Scientist: The target is a stress-response A/B barrel domain-containing protein from leotiomyceta. How does a small binder grip a mostly helical site where alanines offer little more than methyl groups, amid larger hydrophobic and charged side chains?

The target sequence is: MAIYHVVLTLAVLFKLKPNVPQQSIDEMRAAGKAMLGVVPGLRSFEFGSPLASTAHRAQGFDLGLIAVLDTEADVLAYGPHPAHQAVNKIREAVAAETLAYDLEVPDVA

The starting minibinder, 90 residues long, is: SEWKKERRKLAKEMVKELRKAKSEKEDEKVMEKYYKKFKKIFKKFPEIGDKYSELIVKVLLIVIKIVAKESPDEEDAIKKGLNVVDTLFN

The predicted pose of the binder on its target:
Amino acid sequence: MAIYHVVLTLAVLFKLKPNVPQQSIDEMRAAGKAMLGVVPGLRSFEFGSPLASTAHRAQGFDLGLIAVLDTEADVLAYGPHPAHQAVNKIREAVAAETLAYDLEVPDVA
Amino acid sequence: SEWKKERRKLAKEMVKELRKAKSEKEDEKVMEKYYKKFKKIFKKFPEIGDKYSELIVKVLLIVIKIVAKESPDEEDAIKKGLNVVDTLFN
Repeated sequence: MAIYHVVLTLAVLFKLKPNVPQQSIDEMRAAGKAMLGVVPGLRSFEFGSPLASTAHRAQGFDLGLIAVLDTEADVLAYGPHPAHQAVNKIREAVAAETLAYDLEVPDVA
Repeated sequence: SEWKKERRKLAKEMVKELRKAKSEKEDEKVMEKYYKKFKKIFKKFPEIGDKYSELIVKVLLIVIKIVAKESPDEEDAIKKGLNVVDTLFN
């Protein structure tokens, strides 16, 4: 029987509070990237704005992140992980609204 | 750069001190010591220091503590600590 490997892709979208300075956004990106190599199973972390040509589809969300983790156990540990909680303090300071959507994705690489 | 050299020196020293600390009280003293040291080198490099908030410095200290305590040995802890400071302040 074939063994099927999946990874977990966490997609999180944010609406920003009014008048958030670019400095705070840059810090959130840097803090998120700093979790790589620290949070067990965190394979990648990317952070960005909606693509300008399709941003009309973004329903007011200003920023998004994609985090890839190896296993469901890693995802469950990620939320309460102290490094993630420290980064979360920056997110709480800038984000008015957060939408999270976690995906099971076949690991084909 | 002189900024990169100084931040890496502090991160390495902080990791070593945290691994020697034997209590949460000692950990807090090391955290306070290096908070002051990082703030001091930001004043030495104002074009860099003015870009960073108090929150990112606090994130730095917390993540370095995690790396120092959870790494299997000193070499791994130092490597990870250097990566943290380079990622946060690059």

Colleague: We can compare candidates, each made by swapping residues in the parent, the best design so far. Every structure and outcome here is a computed view of the interface, with no laboratory measurement behind it.

Scientist: What happens with Y to I at position 52, in a binder loop?

Colleague: That swap is predicted to strengthen binding greatly, and the candidate becomes the parent. Either side chain only grazes the target's Q23 and E27, but packing appears nearby: binder K51 against target Q23, L55 against K89, and I56 against A31. Replacing the bulky ring may let these neighbours settle closer.

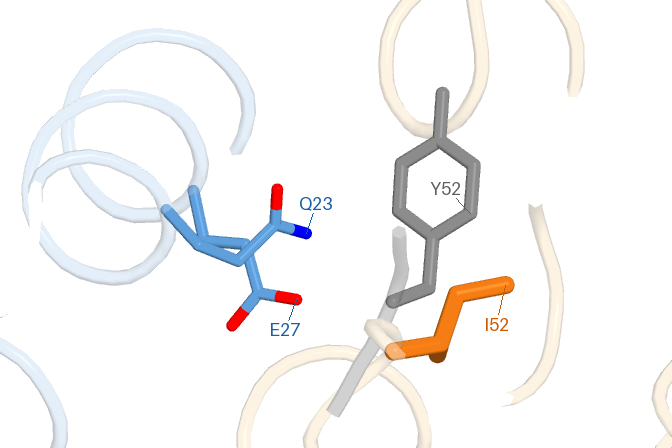
Y to I at position 52 near target Q23 and E27, with the old side chain gray, the new one orange and target residues blue. Here and below, any dashes link polar atoms that lie close in one sampled model; the text counts only contacts that most of the models share.

Scientist: What about I to V at position 56, I to A at 66 and T to I at 87 together?

Colleague: Predicted binding is much weaker. In the parent, I56 meets target E27 and A31, I66 meets V38 and A83, and T87 meets K33 and A34. The candidate has no reliable placement on the target. Trimming the isoleucines may cost hydrophobic packing, but no swap can be blamed individually.

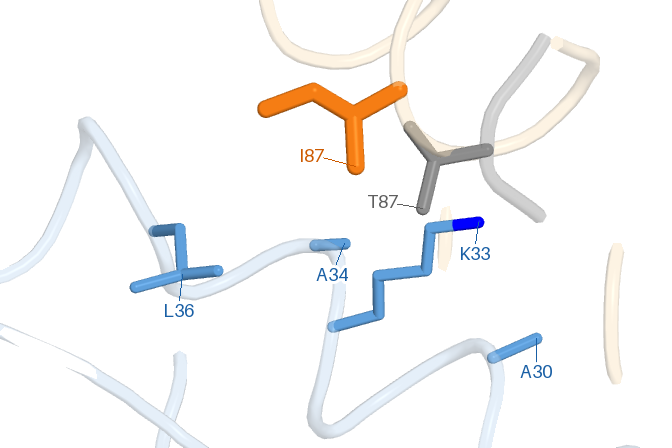
T to I at position 87, with target A30, K33, A34 and L36.

Scientist: And V to A at position 59, in the binder's helix 4?

Colleague: This is predicted to weaken binding sharply. V59 nestles against target A31, A86 and V87, whereas with alanine the binder's position becomes uncertain. A lone methyl group probably cannot fill that space.

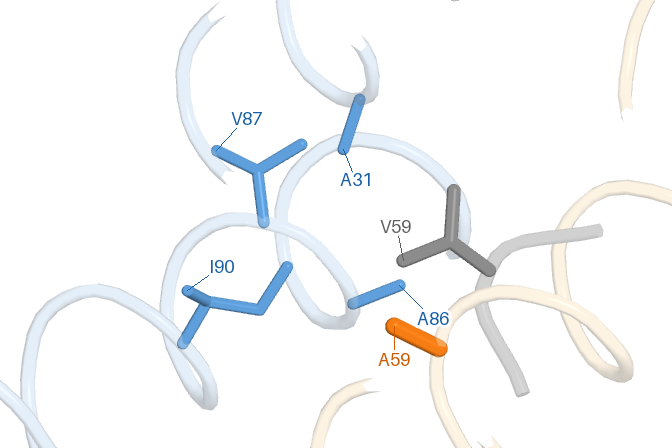
V to A at position 59, among target A31, A86, V87 and I90.

Scientist: A turn along that helix, how does I to A at position 62 fare?

Colleague: A large loss of binding is predicted. I62 rests on target P82, and no dependable complex emerges with alanine, which may be too short to reach the proline ring.

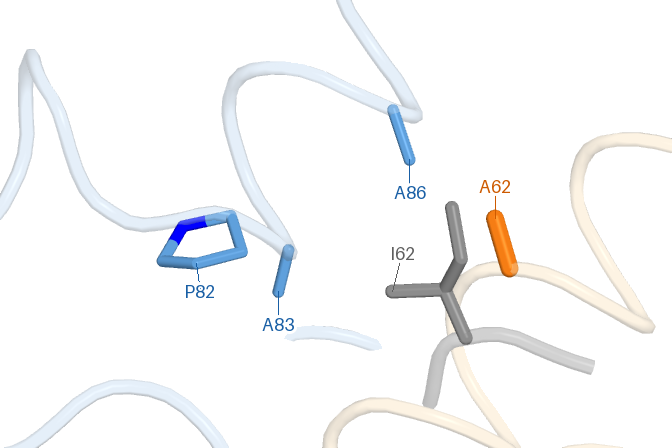
I to A at position 62, beside target P82, A83 and A86.

Scientist: Suppose we combine L to K at position 55, V to R at 63 and I to L at 66, all in helix 4.

Colleague: Together they are predicted to weaken binding severely. The parent sets L55 against target K89 and I90, V63 against V38, and I66 against V38 and A83. The candidate's contacts cannot be assigned with confidence. Positive charges near nonpolar surface and a target lysine could be costly, though the swaps' effects are not separated.

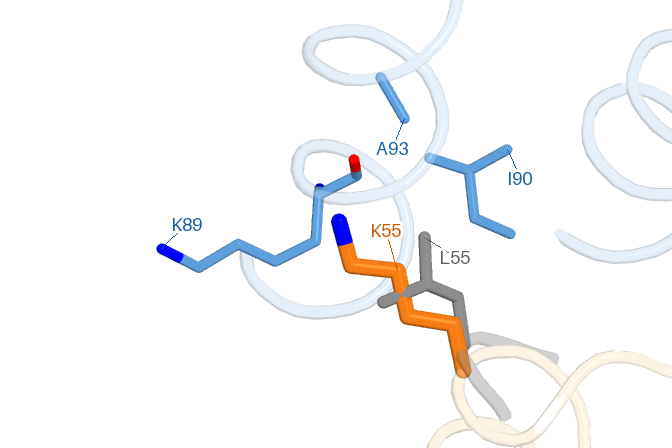
L to K at position 55, overlaid on the parent's pose, with target K89, I90 and A93.

Scientist: What does L to W at position 55 do alone?

Colleague: It greatly weakens predicted binding. Leucine's fit against target K89 and I90 gives way to an uncertain arrangement. Tryptophan is hydrophobic too, so its size and rigid shape are the likelier trouble.

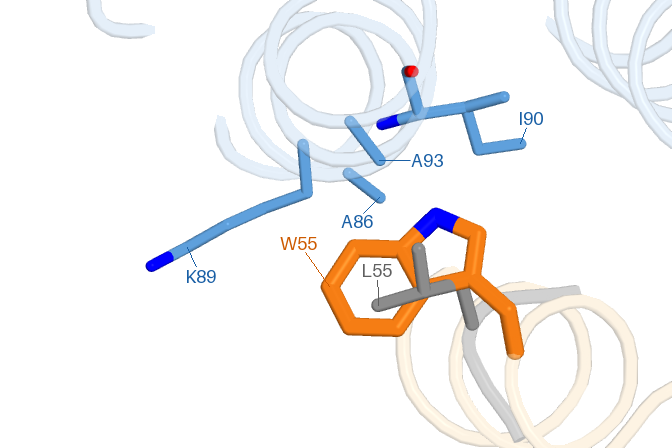
L to W at position 55, with target A86, K89, I90 and A93.

Scientist: How about K to E at position 58, on the same helix?

Colleague: The reversal is predicted to strengthen binding, so E58 is carried forward. The binder's lysine has no consistent partner on the target, while glutamate lies against target K89 and forms a salt bridge with it. Turning a like charge into an opposite one plausibly explains the gain.

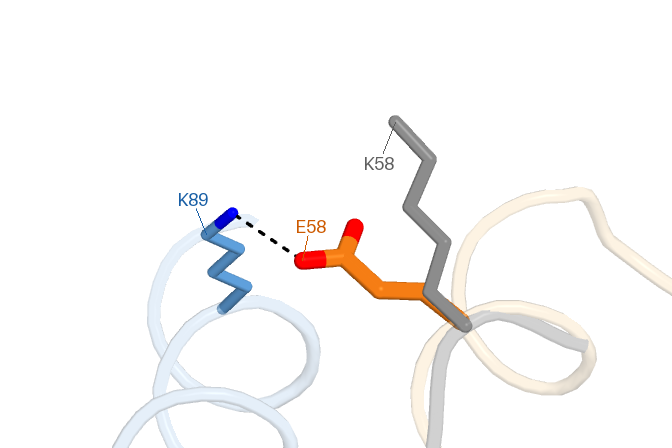
K to E at position 58, with target K89.

Scientist: And S to R at position 53, back in the loop?

Colleague: Binding is expected to be far weaker. S53 hydrogen-bonds to target E27 through both backbone and side chain. Arginine keeps the backbone bond, makes a salt bridge to E27 and touches target S24, but binder K51 no longer packs against target Q23. The long side chain may displace its neighbours, though these contacts hardly explain so large a drop.

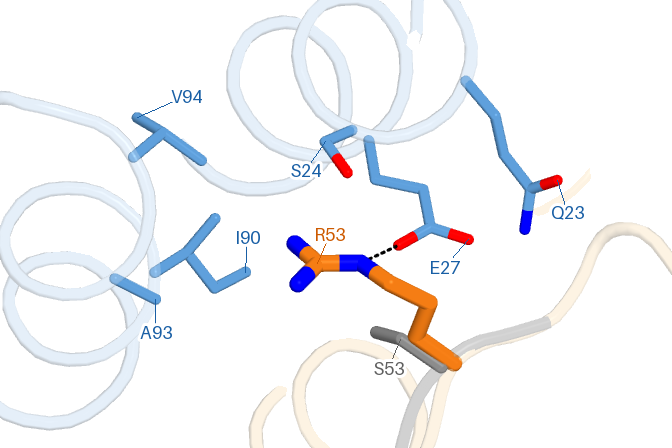
S to R at position 53, with target residues including Q23, S24 and E27.

Scientist: In the binder's helix 5, what comes of L to S at position 88?

Colleague: Predicted binding falls steeply. L88 covers target A30, A31 and A34, and the serine candidate finds no convincing fit. A small hydroxyl-bearing side chain is probably a poor cover for those methyl groups.

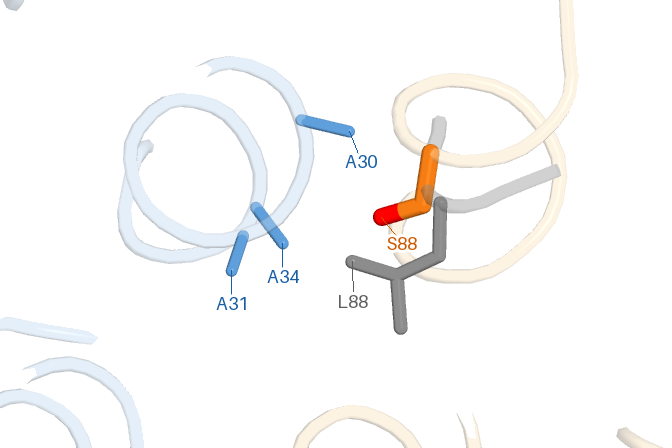
L to S at position 88, beside target A30, A31 and A34.

Scientist: What about I to F at position 66?

Colleague: It is predicted to weaken binding. In the current parent, I66 touches target V38, P82 and A83. Phenylalanine keeps P82 and reaches H81 but gives up V38 and A83, suggesting that a flat ring spans this patch less well.

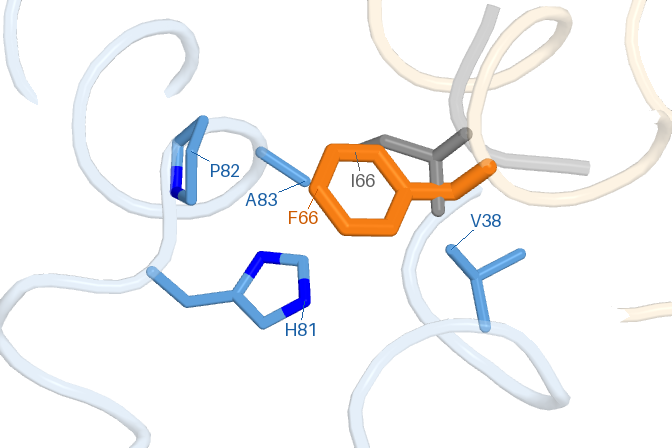
I to F at position 66, with target V38, H81, P82 and A83.

Scientist: Take K to R at position 51, in helix 3, with V to M at 59 and L to M at 88.

Colleague: That set is predicted to weaken binding greatly. The parent's K51 lies against target Q23 and makes a backbone hydrogen bond to it, while V59 and L88 cover the alanine-rich surface. The candidate cannot be placed reliably. Flexible methionines might fit less snugly, but any of the swaps could be responsible.

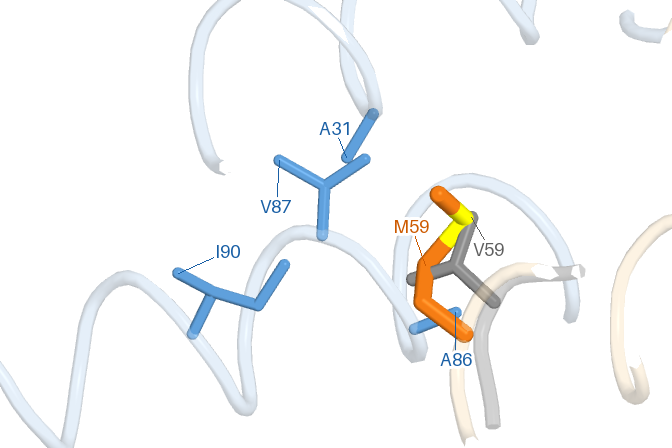
V to M at position 59, among target A31, A86, V87 and I90.

Scientist: What of E to Q at position 58, V to I at 59 and I to M at 66?

Colleague: Much weaker binding is the prediction, with no trustworthy arrangement of the complex. Glutamine lacks the charge for the salt bridge to target K89. Isoleucine might crowd target A31, A86 and V87, and methionine might alter the fit at V38, P82 and A83. Their separate shares are unknown.

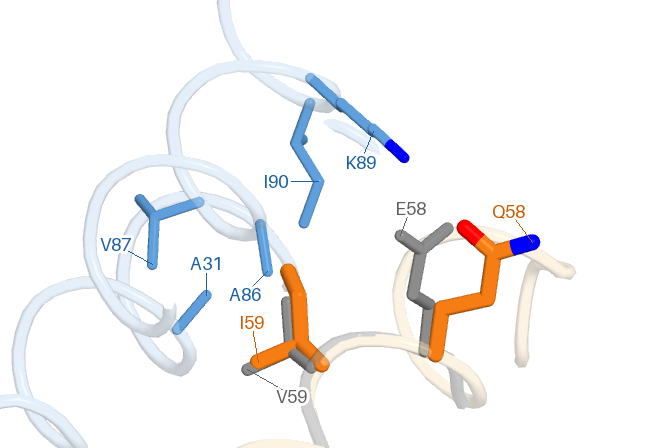
V to I at position 59 and E to Q at 58, overlaid on the parent's pose, with target A31, A86, V87, K89 and I90.

Scientist: And I to L at position 56, I to V at 62 and V to N at 63?

Colleague: This combination is predicted to strengthen binding and becomes the parent. L56 keeps target E27 but loses A31, and V62 still rests on P82. Where V63 packs against target V38, N63 only skims A34, V38 and A83. Elsewhere, binder I66 gains target H81, and binder V59 loses target V87. These contacts do not clearly explain the gain, and no single swap can take the credit.

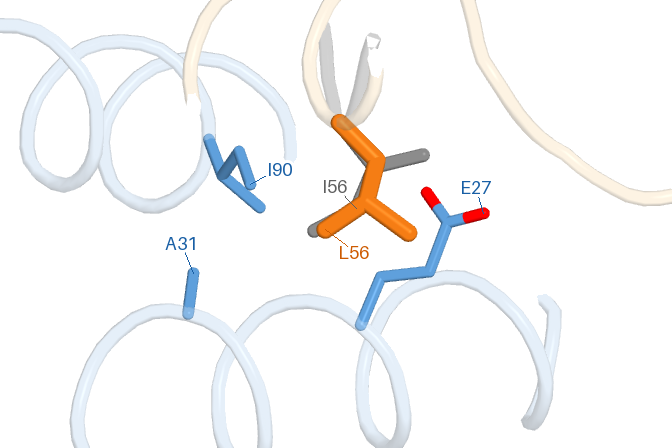
I to L at position 56, with target E27, A31 and I90.

Scientist: How does I to N at position 52 turn out?

Colleague: It is predicted to weaken binding by a wide margin. Isoleucine brushes target Q23 and E27, and asparagine brushes only E27, a difference too faint to explain much. Since tyrosine also trails isoleucine, a branched aliphatic side chain may help shape the binder's loop.

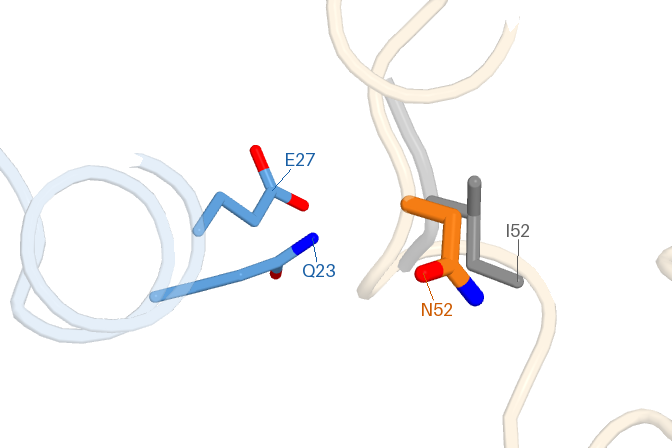
I to N at position 52, near target Q23 and E27.

Scientist: What about V to I at position 67, in helix 4?

Colleague: Predicted binding is essentially unchanged, so the parent stays. Both residues lean on target V38, and the extra carbon seems to add little.

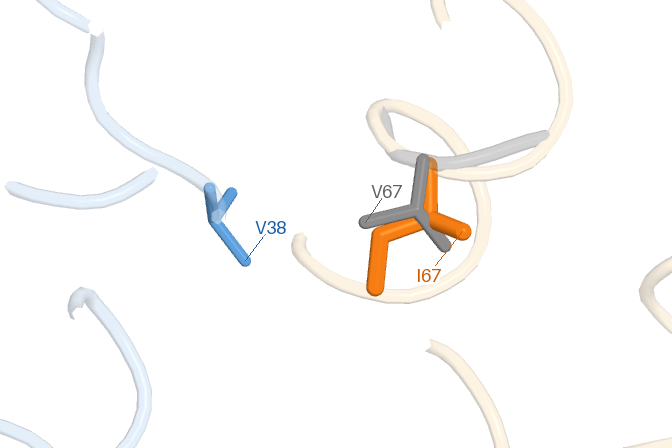
V to I at position 67, with target V38.

Scientist: And I to L at position 66 by itself?

Colleague: Binding is predicted to hold about level, and I66 is retained. Leucine keeps target V38, H81 and A83 while losing P82. That suggests K55 or R63 causes the drop in the earlier candidate containing L66, although the parent differs.

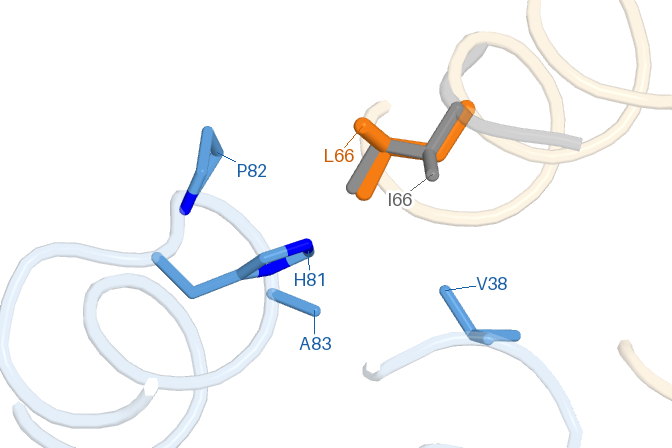
I to L at position 66, with target V38, H81, P82 and A83.

Scientist: What does T to I at position 87, in helix 5, do alone?

Colleague: It leaves predicted binding about the same and is not kept. Either side chain sits against target K33 and A34, so the hydroxyl appears dispensable. The earlier loss involving I87 more likely stems from V56 or A66, again allowing for a different parent.

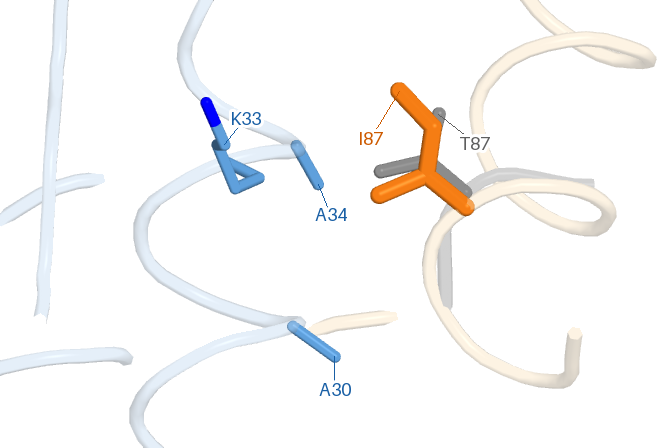
T to I at position 87, with target A30, K33 and A34.

Scientist: Which design comes out best overall?

Colleague: The one with Y to I at position 52, I to L at 56, K to E at 58, I to V at 62 and V to N at 63. It is predicted to bind far more strongly than the start, with a confidently modelled interface.

Its sequence is: SEWKKERRKLAKEMVKELRKAKSEKEDEKVMEKYYKKFKKIFKKFPEIGDKISELLVEVLLVNIKIVAKESPDEEDAIKKGLNVVDTLFN

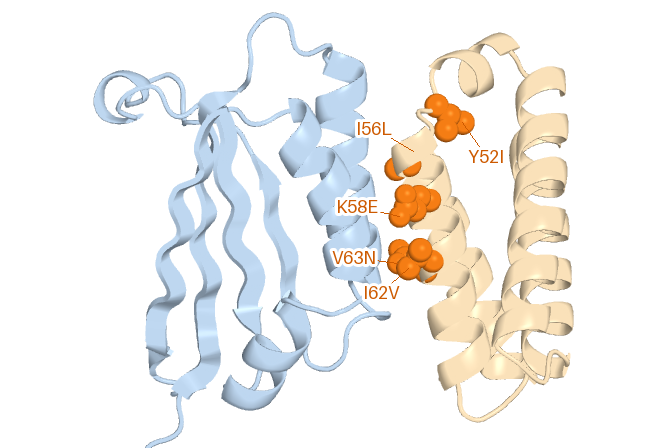
The whole final complex, with the target pale blue, the binder pale orange and side chains that differ from the start as orange spheres.

Scientist: So what does this target want from a binder?

Colleague: The predictions favor closely sized aliphatic side chains: binder L55 against target K89 and I90, V59 against A31 and A86, and L88 over A30, A31 and A34. They favor valine or isoleucine at binder position 62 for target P82, and isoleucine or leucine at 66 for V38, H81 and A83. Binder positions 67 and 87 also accept isoleucine.

Around that core, they favor binder E58 paired with target K89, S53 hydrogen-bonded to E27, K51 beside Q23, and isoleucine at binder position 52. They disfavor alanine at 59 or 62, serine at 88, asparagine at 52, and the aromatic rings tried at 52, 55 and 66. They also disfavor arginine at 53 despite its salt bridge, so a charge pair is best judged together with the packing around it.